Engineer: The target is a DUF2218 domain-containing protein from Xanthobacteraceae, possibly just one domain of it: MLQARAVFPTSSGSRYLQQLCKHWSHKFTVEFTPETGRIALGNDRVCRLEATPEHLVMVAEAPDAEALEHLEGVIVRHVQRFAFRENLDAVSWSAPQRN

The starting nanobody is: EVQLVESGGGLVQPGGSLRLSCAASGRTSSLFRMGWFRQAPGQEREFVALIDLELDTTDYSDSAKGRFTISRDNAKNTVYLQMNSLKPEDTGVYFCAALAGGKTGKGYWGQGTQVTVSS

Predicted starting complex, target first:
């Protein structure tokens, strides 16, 4: 399993976390609170979310580097749909790490 | 590597109409959202409208609802903003914005087109 982490500066992290988790609860197994979220997308792919007053932390987990990069793109795209009005800059992910 | 070019701005009387265009060029196949922002003199840039190119959904600011319509051509490389019932408060520079897909979520801005609503 590989994982990568990105930190998105925002004061609306809890709102985006909840919007994303509610959006995906119709299709995937999702557990969340206003501060934490876990989405199991199948095929060993997991999105984890943590909201603080200043950030939304996003963690992508996947079985290989190609699946990981694809999942990172999916997560960013969905967060940007909720955050478009904030004119988001590019997101920076950590290098893939074995878990 | 995406360039956005706005056109269609100009001077119009209150109550008039204008149609803005935003043509995207370059590596446009990854674009999934496009929209319009505006900036009046001495004000911050504000959201006007967006269209999601994957979902075919739209969203508008409160000031735009009922008067402005965002649309696109079938090629997904050009978006339009039809502005009706224009008011002096709509005066400003209108910017096209676009978001590319991918893990970094690159955003792009045009140079803007001036809209002036005045007698």
């Amino acid at each position: 399993m590989l994982q990568a982490r990105a930190v998105f500066p925002t004061s609306s992290g809890s709102r985006y976390l909840q919007q994303l988790c509610k959006h995906w609860s119709h299709k995937f197994t999702v557990e969340f609170t206003p501060e934490t979220g876990r989405i199991a997308l199948g095929n060993d792919r997991v999105c984890r979310l943590e909201a603080t007053p200043e950030h939304l932390v996003m963690v992508a987990e996947a079985p290989d580097a190609e699946a990981l990069e694809h999942l990172e793109g999916v997560i960013v795209r969905h967060v940007q749909r909720f955050a478009f009005r904030e004119n988001l800059d590019a997101v920076s992910w950590s290098a893939p790490q074995r878990n | 590597e995406v360039q956005l070019v706005e056109s269609g701005g100009g001077l119009v009387q209150p109550g008039g109409s204008l149609r803005l265009s935003c043509a995207a060029s370059g590596r446009t196949s990854s674009l999934f959202r496009m929209g319009w922002f505006r900036q009046a003199p001495g004000q911050e840039r504000e959201f006007v409208a967006l269209i999601d190119l994957e979902l075919d959904t739209t969203d508008y600011s409160d000031s735009a609802k009922g008067r402005f319509t965002i649309s696109r051509d079938n090629a997904k490389n050009t978006v339009y903003l039809q502005m009706n019932s224009l008011k002096p408060e709509d005066t400003g520079v209108y910017f096209c914005a676009a978001l590319a897909g991918g893990k970094t979520g690159k955003g792009y801005w045009g140079q803007g087109t001036q809209v002036t609503v005045s007698s």

Where do they meet?

Analyst: Along the target's helical stretch from Glu69 to Phe84 and the following loop out to Trp93, with His23 nearby. Numbering is sequential along each chain, with no antibody scheme. Every structure and binding effect here is inferred by computation, not observed.

Engineer: With the starting nanobody as the incumbent, what about arginine in place of both Leu50 and Thr104?

Analyst: Predicted affinity is lower. Leu50 in CDR2 rests against target Phe84, and Thr104 in CDR3 pairs backbones with target Val91. The variant has no reliable pose, though two more positive charges may suit this arginine-rich site poorly.

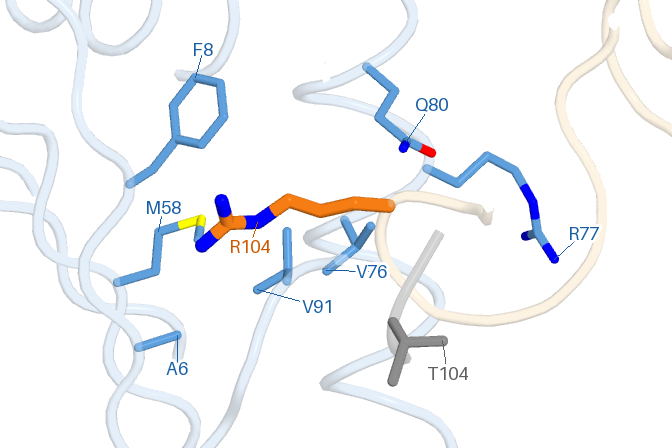
Arginine in place of Thr104, overlaid on the incumbent's pose near target Gln80 and Val91, with the old side chain gray, the new one orange and target residues blue. The close-ups each come from a single predicted structure, whose polar contacts are dashed; some don't hold up in repeat predictions, and the text doesn't count them.

Engineer: Tyrosine in place of Gly105?

Analyst: It is predicted to bind worse. This CDR3 glycine hydrogen-bonds through its backbone to target Gln80. A ring may not fit there, but the variant's placement is too uncertain to tell.

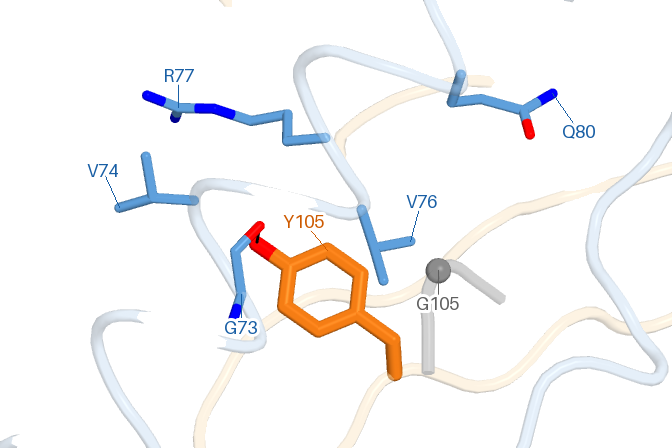
Tyrosine in place of Gly105, near target Val76, Arg77 and Gln80.

Engineer: Isoleucine in place of Arg33?

Analyst: Predicted affinity is much higher, and this becomes the incumbent. Arg33 in CDR1 touches target Phe84 and Arg81 and hydrogen-bonds to the latter's backbone, but brings two positive charges together. Isoleucine keeps only the Phe84 contact. Nanobody Asp59 now also packs against target Arg85, while nanobody Tyr60 loses its backbone bond to that residue. Relief of repulsion probably outweighs the lost bonds.

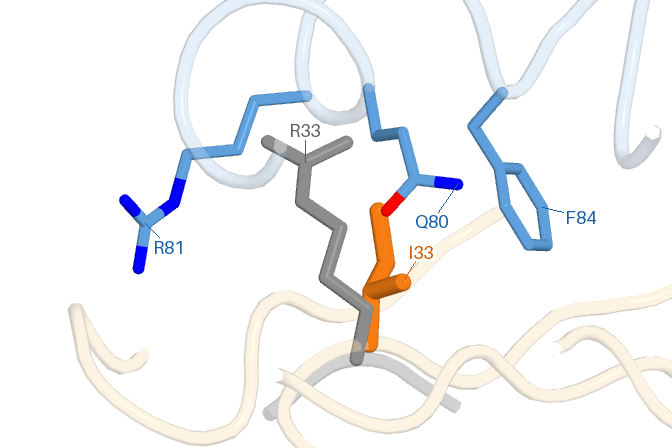
Isoleucine in place of Arg33, with target Gln80, Arg81 and Phe84.

Engineer: Glutamate in place of Phe32, tryptophan in place of Asp59, and lysine in place of both Ala100 and Thr104?

Analyst: The calculation strongly disfavors them and settles on no pose. Phe32's ring in CDR1 lies against target Arg77 and Arg81, and Asp59 in CDR2 forms a salt bridge with target Arg85. Losing either could matter, as could the added lysines.

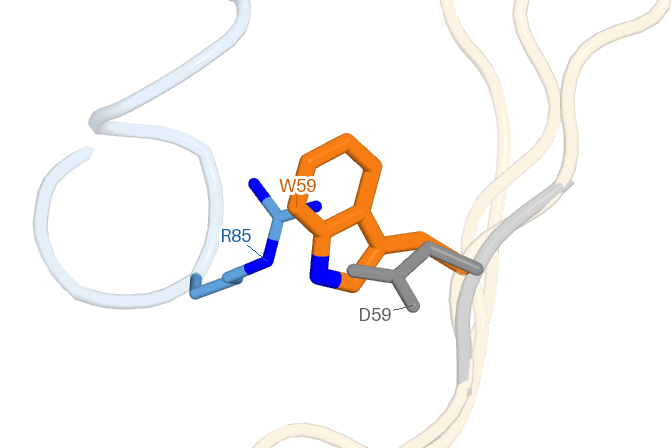
Tryptophan in place of Asp59, overlaid on the incumbent's pose beside target Arg85.

Engineer: Glutamine in place of Gly105?

Analyst: This is predicted to weaken binding greatly, with no dependable pose. Since tyrosine also fares poorly, the backbone bond to target Gln80 may rely on glycine's small size or flexibility.

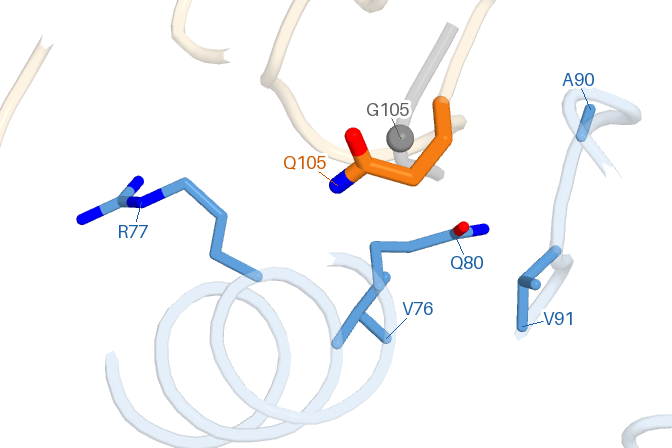
Glutamine in place of Gly105, near target Gln80 and Val91.

Engineer: Alanine in place of Gly35, asparagine in place of Asp52, serine in place of Gly102 and valine in place of Lys103?

Analyst: That variant is far less likely to bind, by the model, and its pose is unresolved. It removes the charges behind two salt bridges, from Asp52 in CDR2 to target Arg81 and from Lys103 in CDR3 to target Glu72. That is a plausible cause, but four mutations share the result.

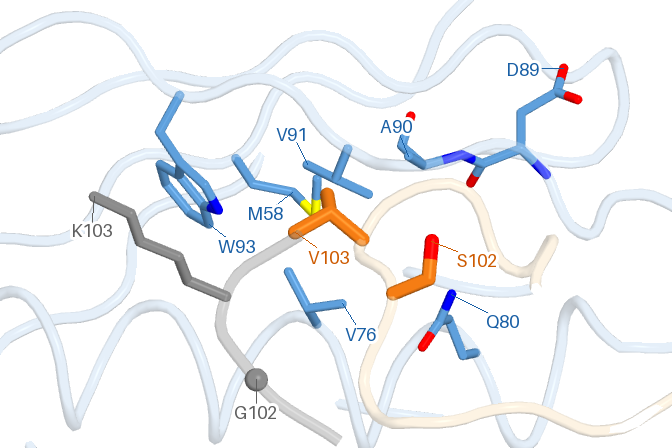
Valine in place of Lys103 and serine in place of Gly102, overlaid on the incumbent's pose near target Val76, Val91 and Trp93.

Engineer: Tyrosine in place of Glu54, with lysine in place of Ala98?

Analyst: The pair is predicted to bind much worse, and cannot be placed with confidence. Glu54 in CDR2 bridges target Arg77 and Arg81, which neutral tyrosine cannot do electrostatically. Lysine may also sit badly where Ala98 grazes the hydrophobic target Leu88.

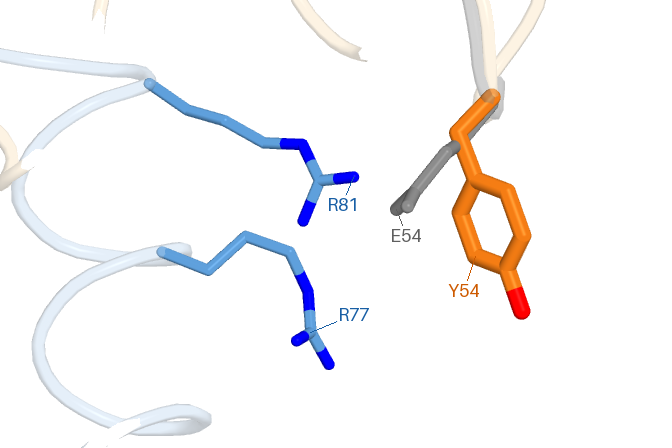
Tyrosine in place of Glu54, overlaid on the incumbent's pose beside target Arg77 and Arg81.

Engineer: Serine in place of both Met34 and Gly105, phenylalanine in place of Asp52, and glutamate in place of Asp59?

Analyst: Predicted affinity is far lower. Ser105 bonds to target Gln80 and Val91, but Phe52 makes no lasting contact and Glu59 only brushes target Arg85, so both salt bridges vanish. Nanobody Phe32, Glu54 and Leu55 also let go of target Arg81. The new bonds apparently cannot compensate.

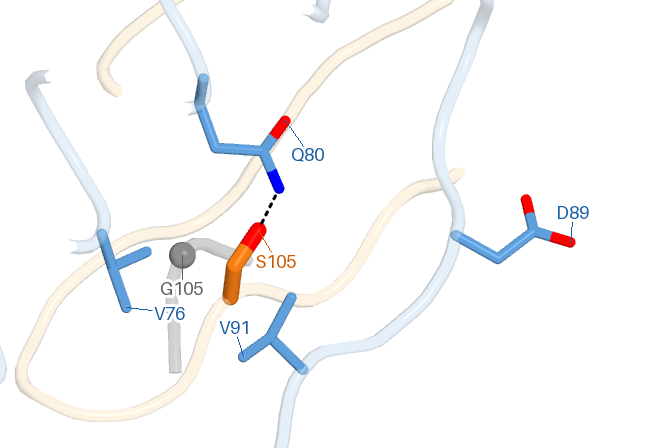
Serine in place of Gly105, with target Gln80 and Val91.

Engineer: Tryptophan in place of Leu55, with serine in place of Thr104?

Analyst: This is predicted to strengthen binding, and both mutations enter the incumbent. Leu55 in CDR2 packs only against target Arg81, whereas tryptophan also reaches target His23 and His78. Ser104 keeps the backbone pairing with target Val91. The broader ring is the likelier contributor, though neither mutation appears alone.

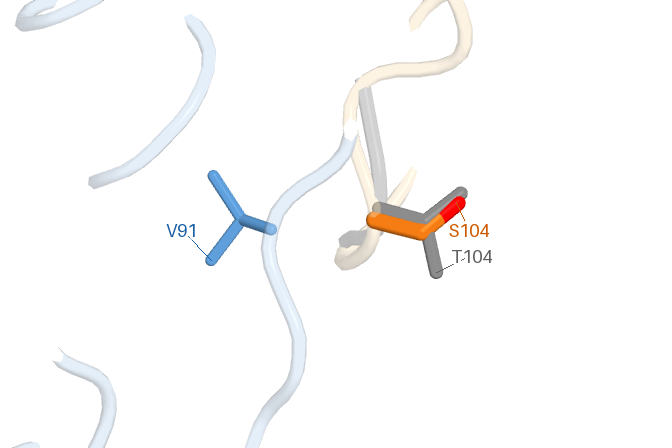
Serine in place of Thr104, beside target Val91.

Engineer: Tyrosine in place of both Trp55 and Ala97, tryptophan in place of Lys103, and arginine in place of Gly105?

Analyst: They are heavily disfavored by the calculation, with no trustworthy pose. Lys103's charge toward target Glu72 disappears, and bulky residues replace small ones beside target Gln80, Phe84 and Leu88. Crowding is a possible explanation.

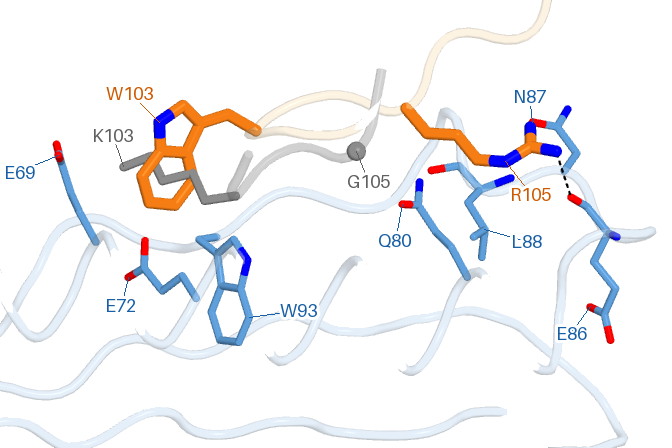
Tryptophan in place of Lys103 and arginine in place of Gly105, near target Glu72, Gln80 and Trp93.

Engineer: Tyrosine in place of Phe32, glycine in place of Leu50, isoleucine in place of Lys103 and aspartate in place of Ser104?

Analyst: The variant is predicted to bind worse. Tyr32 adds a hydrogen bond to target Gln80, and positions 103 and 104 keep their backbone bonds. However, Gly50 scarcely reaches target Phe84, and Ile103 lacks both the salt bridge to target Glu72 and the packing against target Trp93. Those losses probably dominate.

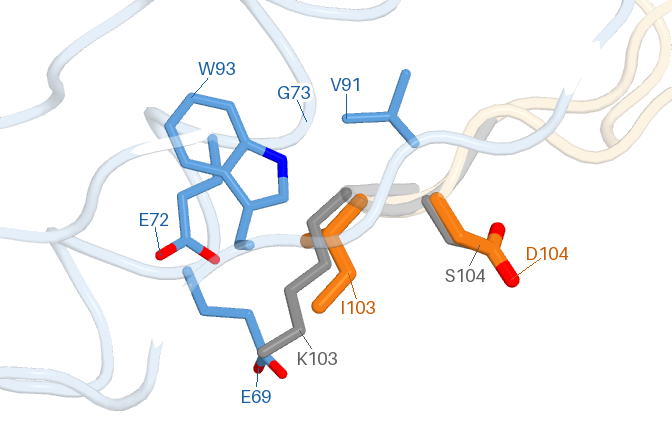
Isoleucine in place of Lys103 and aspartate in place of Ser104, with target Glu72, Val91 and Trp93.

Engineer: Alanine in place of Ser29?

Analyst: Predicted affinity is essentially unchanged, so the incumbent stays. Neither residue at this CDR1 position holds a contact with the target.

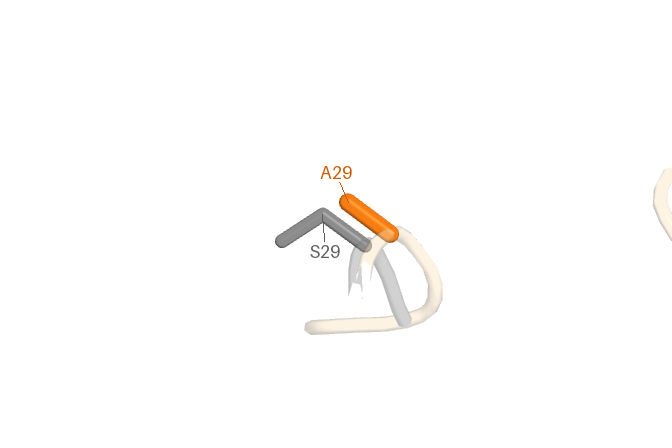
Alanine in place of Ser29, with no target residue close enough to draw.

Engineer: Aspartate in place of Thr57, with lysine in place of Gly101?

Analyst: The pair is predicted to bind about as well, and is not kept. Unlike threonine, Asp57 in CDR2 engages target Arg81 through a salt bridge, but nanobody Phe32, Glu54 and Trp55 lose their contacts with that arginine. This looks like an even trade. Lys101, like glycine, only skims target Arg77.

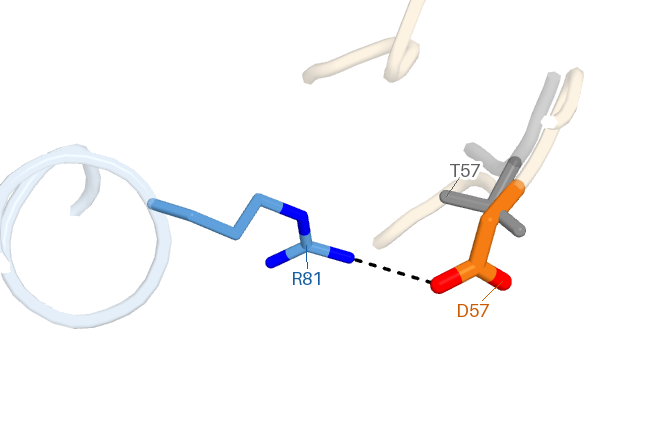
Aspartate in place of Thr57, beside target Arg81.

Engineer: Serine in place of Gly101?

Analyst: The calculation has no real preference, and the incumbent remains. Either residue at this CDR3 position makes only glancing contact with target Arg77.

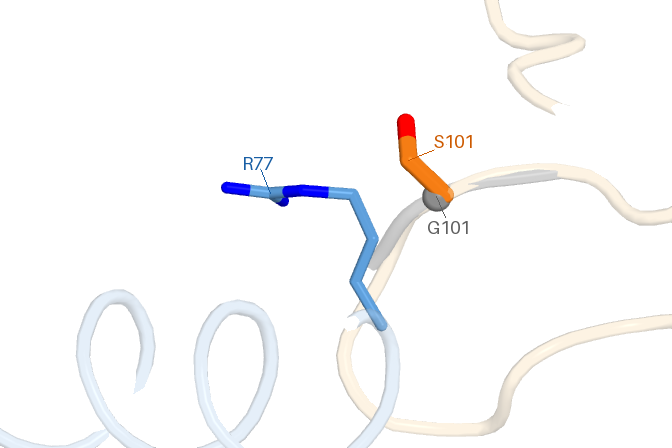
Serine in place of Gly101, beside target Arg77.

Engineer: Aspartate in place of Lys103?

Analyst: That alone is predicted to weaken binding sharply. Lysine pairs with target Glu72, packs against target Trp93 and bonds to it through the backbone. Aspartate loses all this and sits near target Glu69, where repulsion is likely. Nanobody Gly105 and Phe37 also lose their holds on target Gln80 and Leu88, respectively.

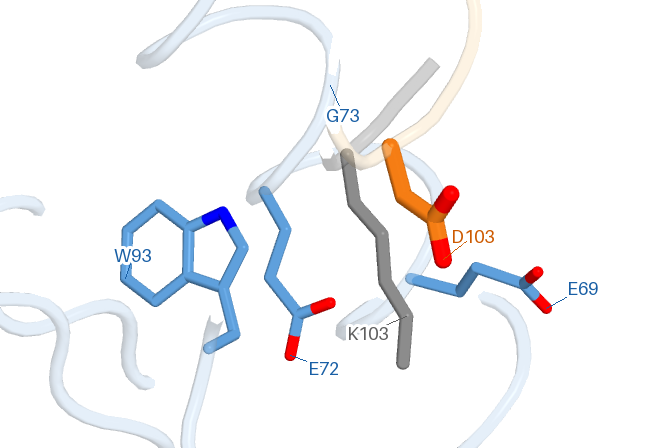
Aspartate in place of Lys103, with target Glu69, Glu72 and Trp93.

Engineer: Leucine in place of Phe32, tryptophan in place of Asp52, arginine in place of Gly101 and tyrosine in place of Gly107?

Analyst: By the model, this is much less likely to bind, and no firm pose emerges. Target Arg81 is deprived of both an aromatic neighbor and an acidic partner, while tyrosine may crowd target Leu88. The effects cannot be separated.

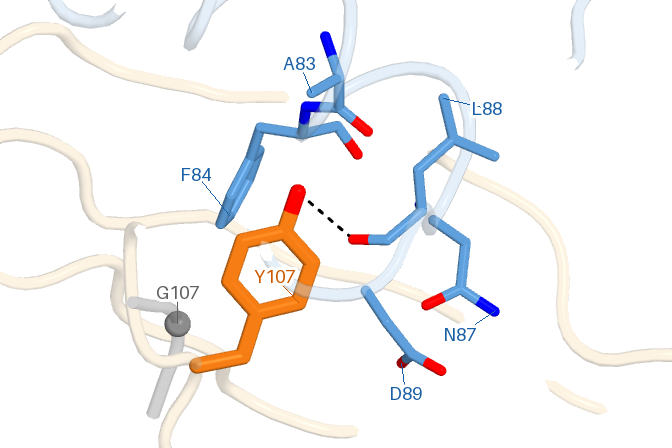
Tyrosine in place of Gly107, near target Phe84 and Leu88.

Engineer: Serine in place of Met34, threonine in place of Ala100, lysine in place of Gly101 and glutamate in place of Lys106?

Analyst: Predicted affinity is higher, and all four join the incumbent. The first three positions still only graze target Phe84, Gln80 and Arg77, respectively. Glu106 newly brushes target Ala90, and nanobody Phe32 gains packing against target Gln80. Such small shifts do not clearly explain the gain.

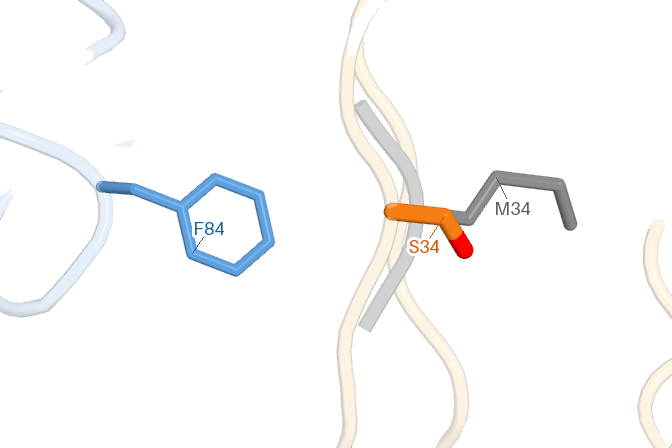
Serine in place of Met34, near target Phe84.

Engineer: Leucine in place of Gly35, with aspartate in place of Gly102?

Analyst: They are predicted to bind far worse, with the pose left uncertain. Gly35 lies at the edge of target Phe84, and Gly102 beside target Gly73 and Val76. Either spot may lack room for a side chain.

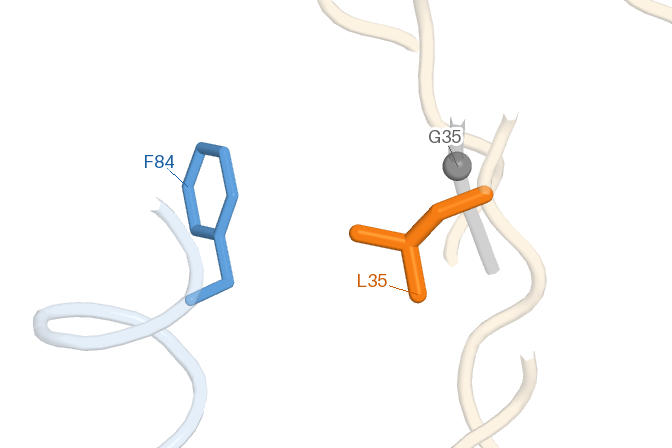
Leucine in place of Gly35, near target Phe84.

Engineer: Which design comes out best overall?

Analyst: The one carrying Ile33, Ser34, Trp55, Thr100, Lys101, Ser104 and Glu106. It is predicted to bind far better than the start, with a confidently modelled interface: EVQLVESGGGLVQPGGSLRLSCAASGRTSSLFISGWFRQAPGQEREFVALIDLEWDTTDYSDSAKGRFTISRDNAKNTVYLQMNSLKPEDTGVYFCAALTKGKSGEGYWGQGTQVTVSS

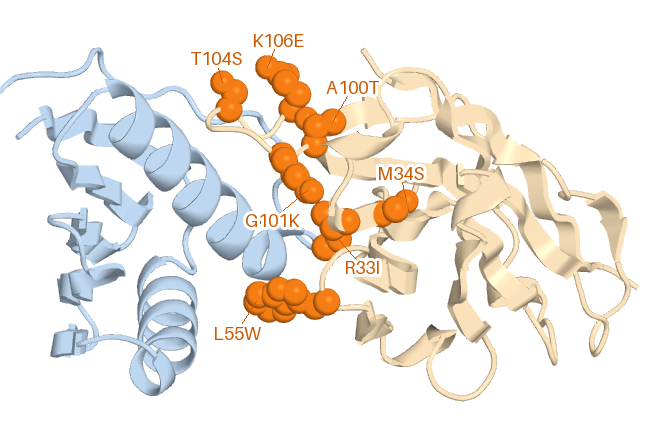
The whole final complex, with the target pale blue, the nanobody pale orange and side chains that differ from the start as orange spheres.

Engineer: What does this target want from a binder?

Analyst: The predictions favor hydrophobic cover for target Phe84 and Leu88, supplied by nanobody Ile33, Phe37, Phe47, Leu50, Leu99 and Trp109. They favor acids at nanobody positions 52, 54 and 59 facing target Arg77, Arg81 and Arg85, flanked by the rings of nanobody Phe32 and Trp55. In CDR3, they favor Lys103 against target Glu72 and Trp93, although its salt bridge is absent from the final model, and backbone bonds from Ser104 and Gly105 to target Val91 and Gln80.

The clearest things to avoid in the nanobody are arginine at 33, aspartate at 103 and bulk at 105. Replacing its three acids, or its glycines at 35 and 102, is also disfavored, though that evidence comes only from combined mutations.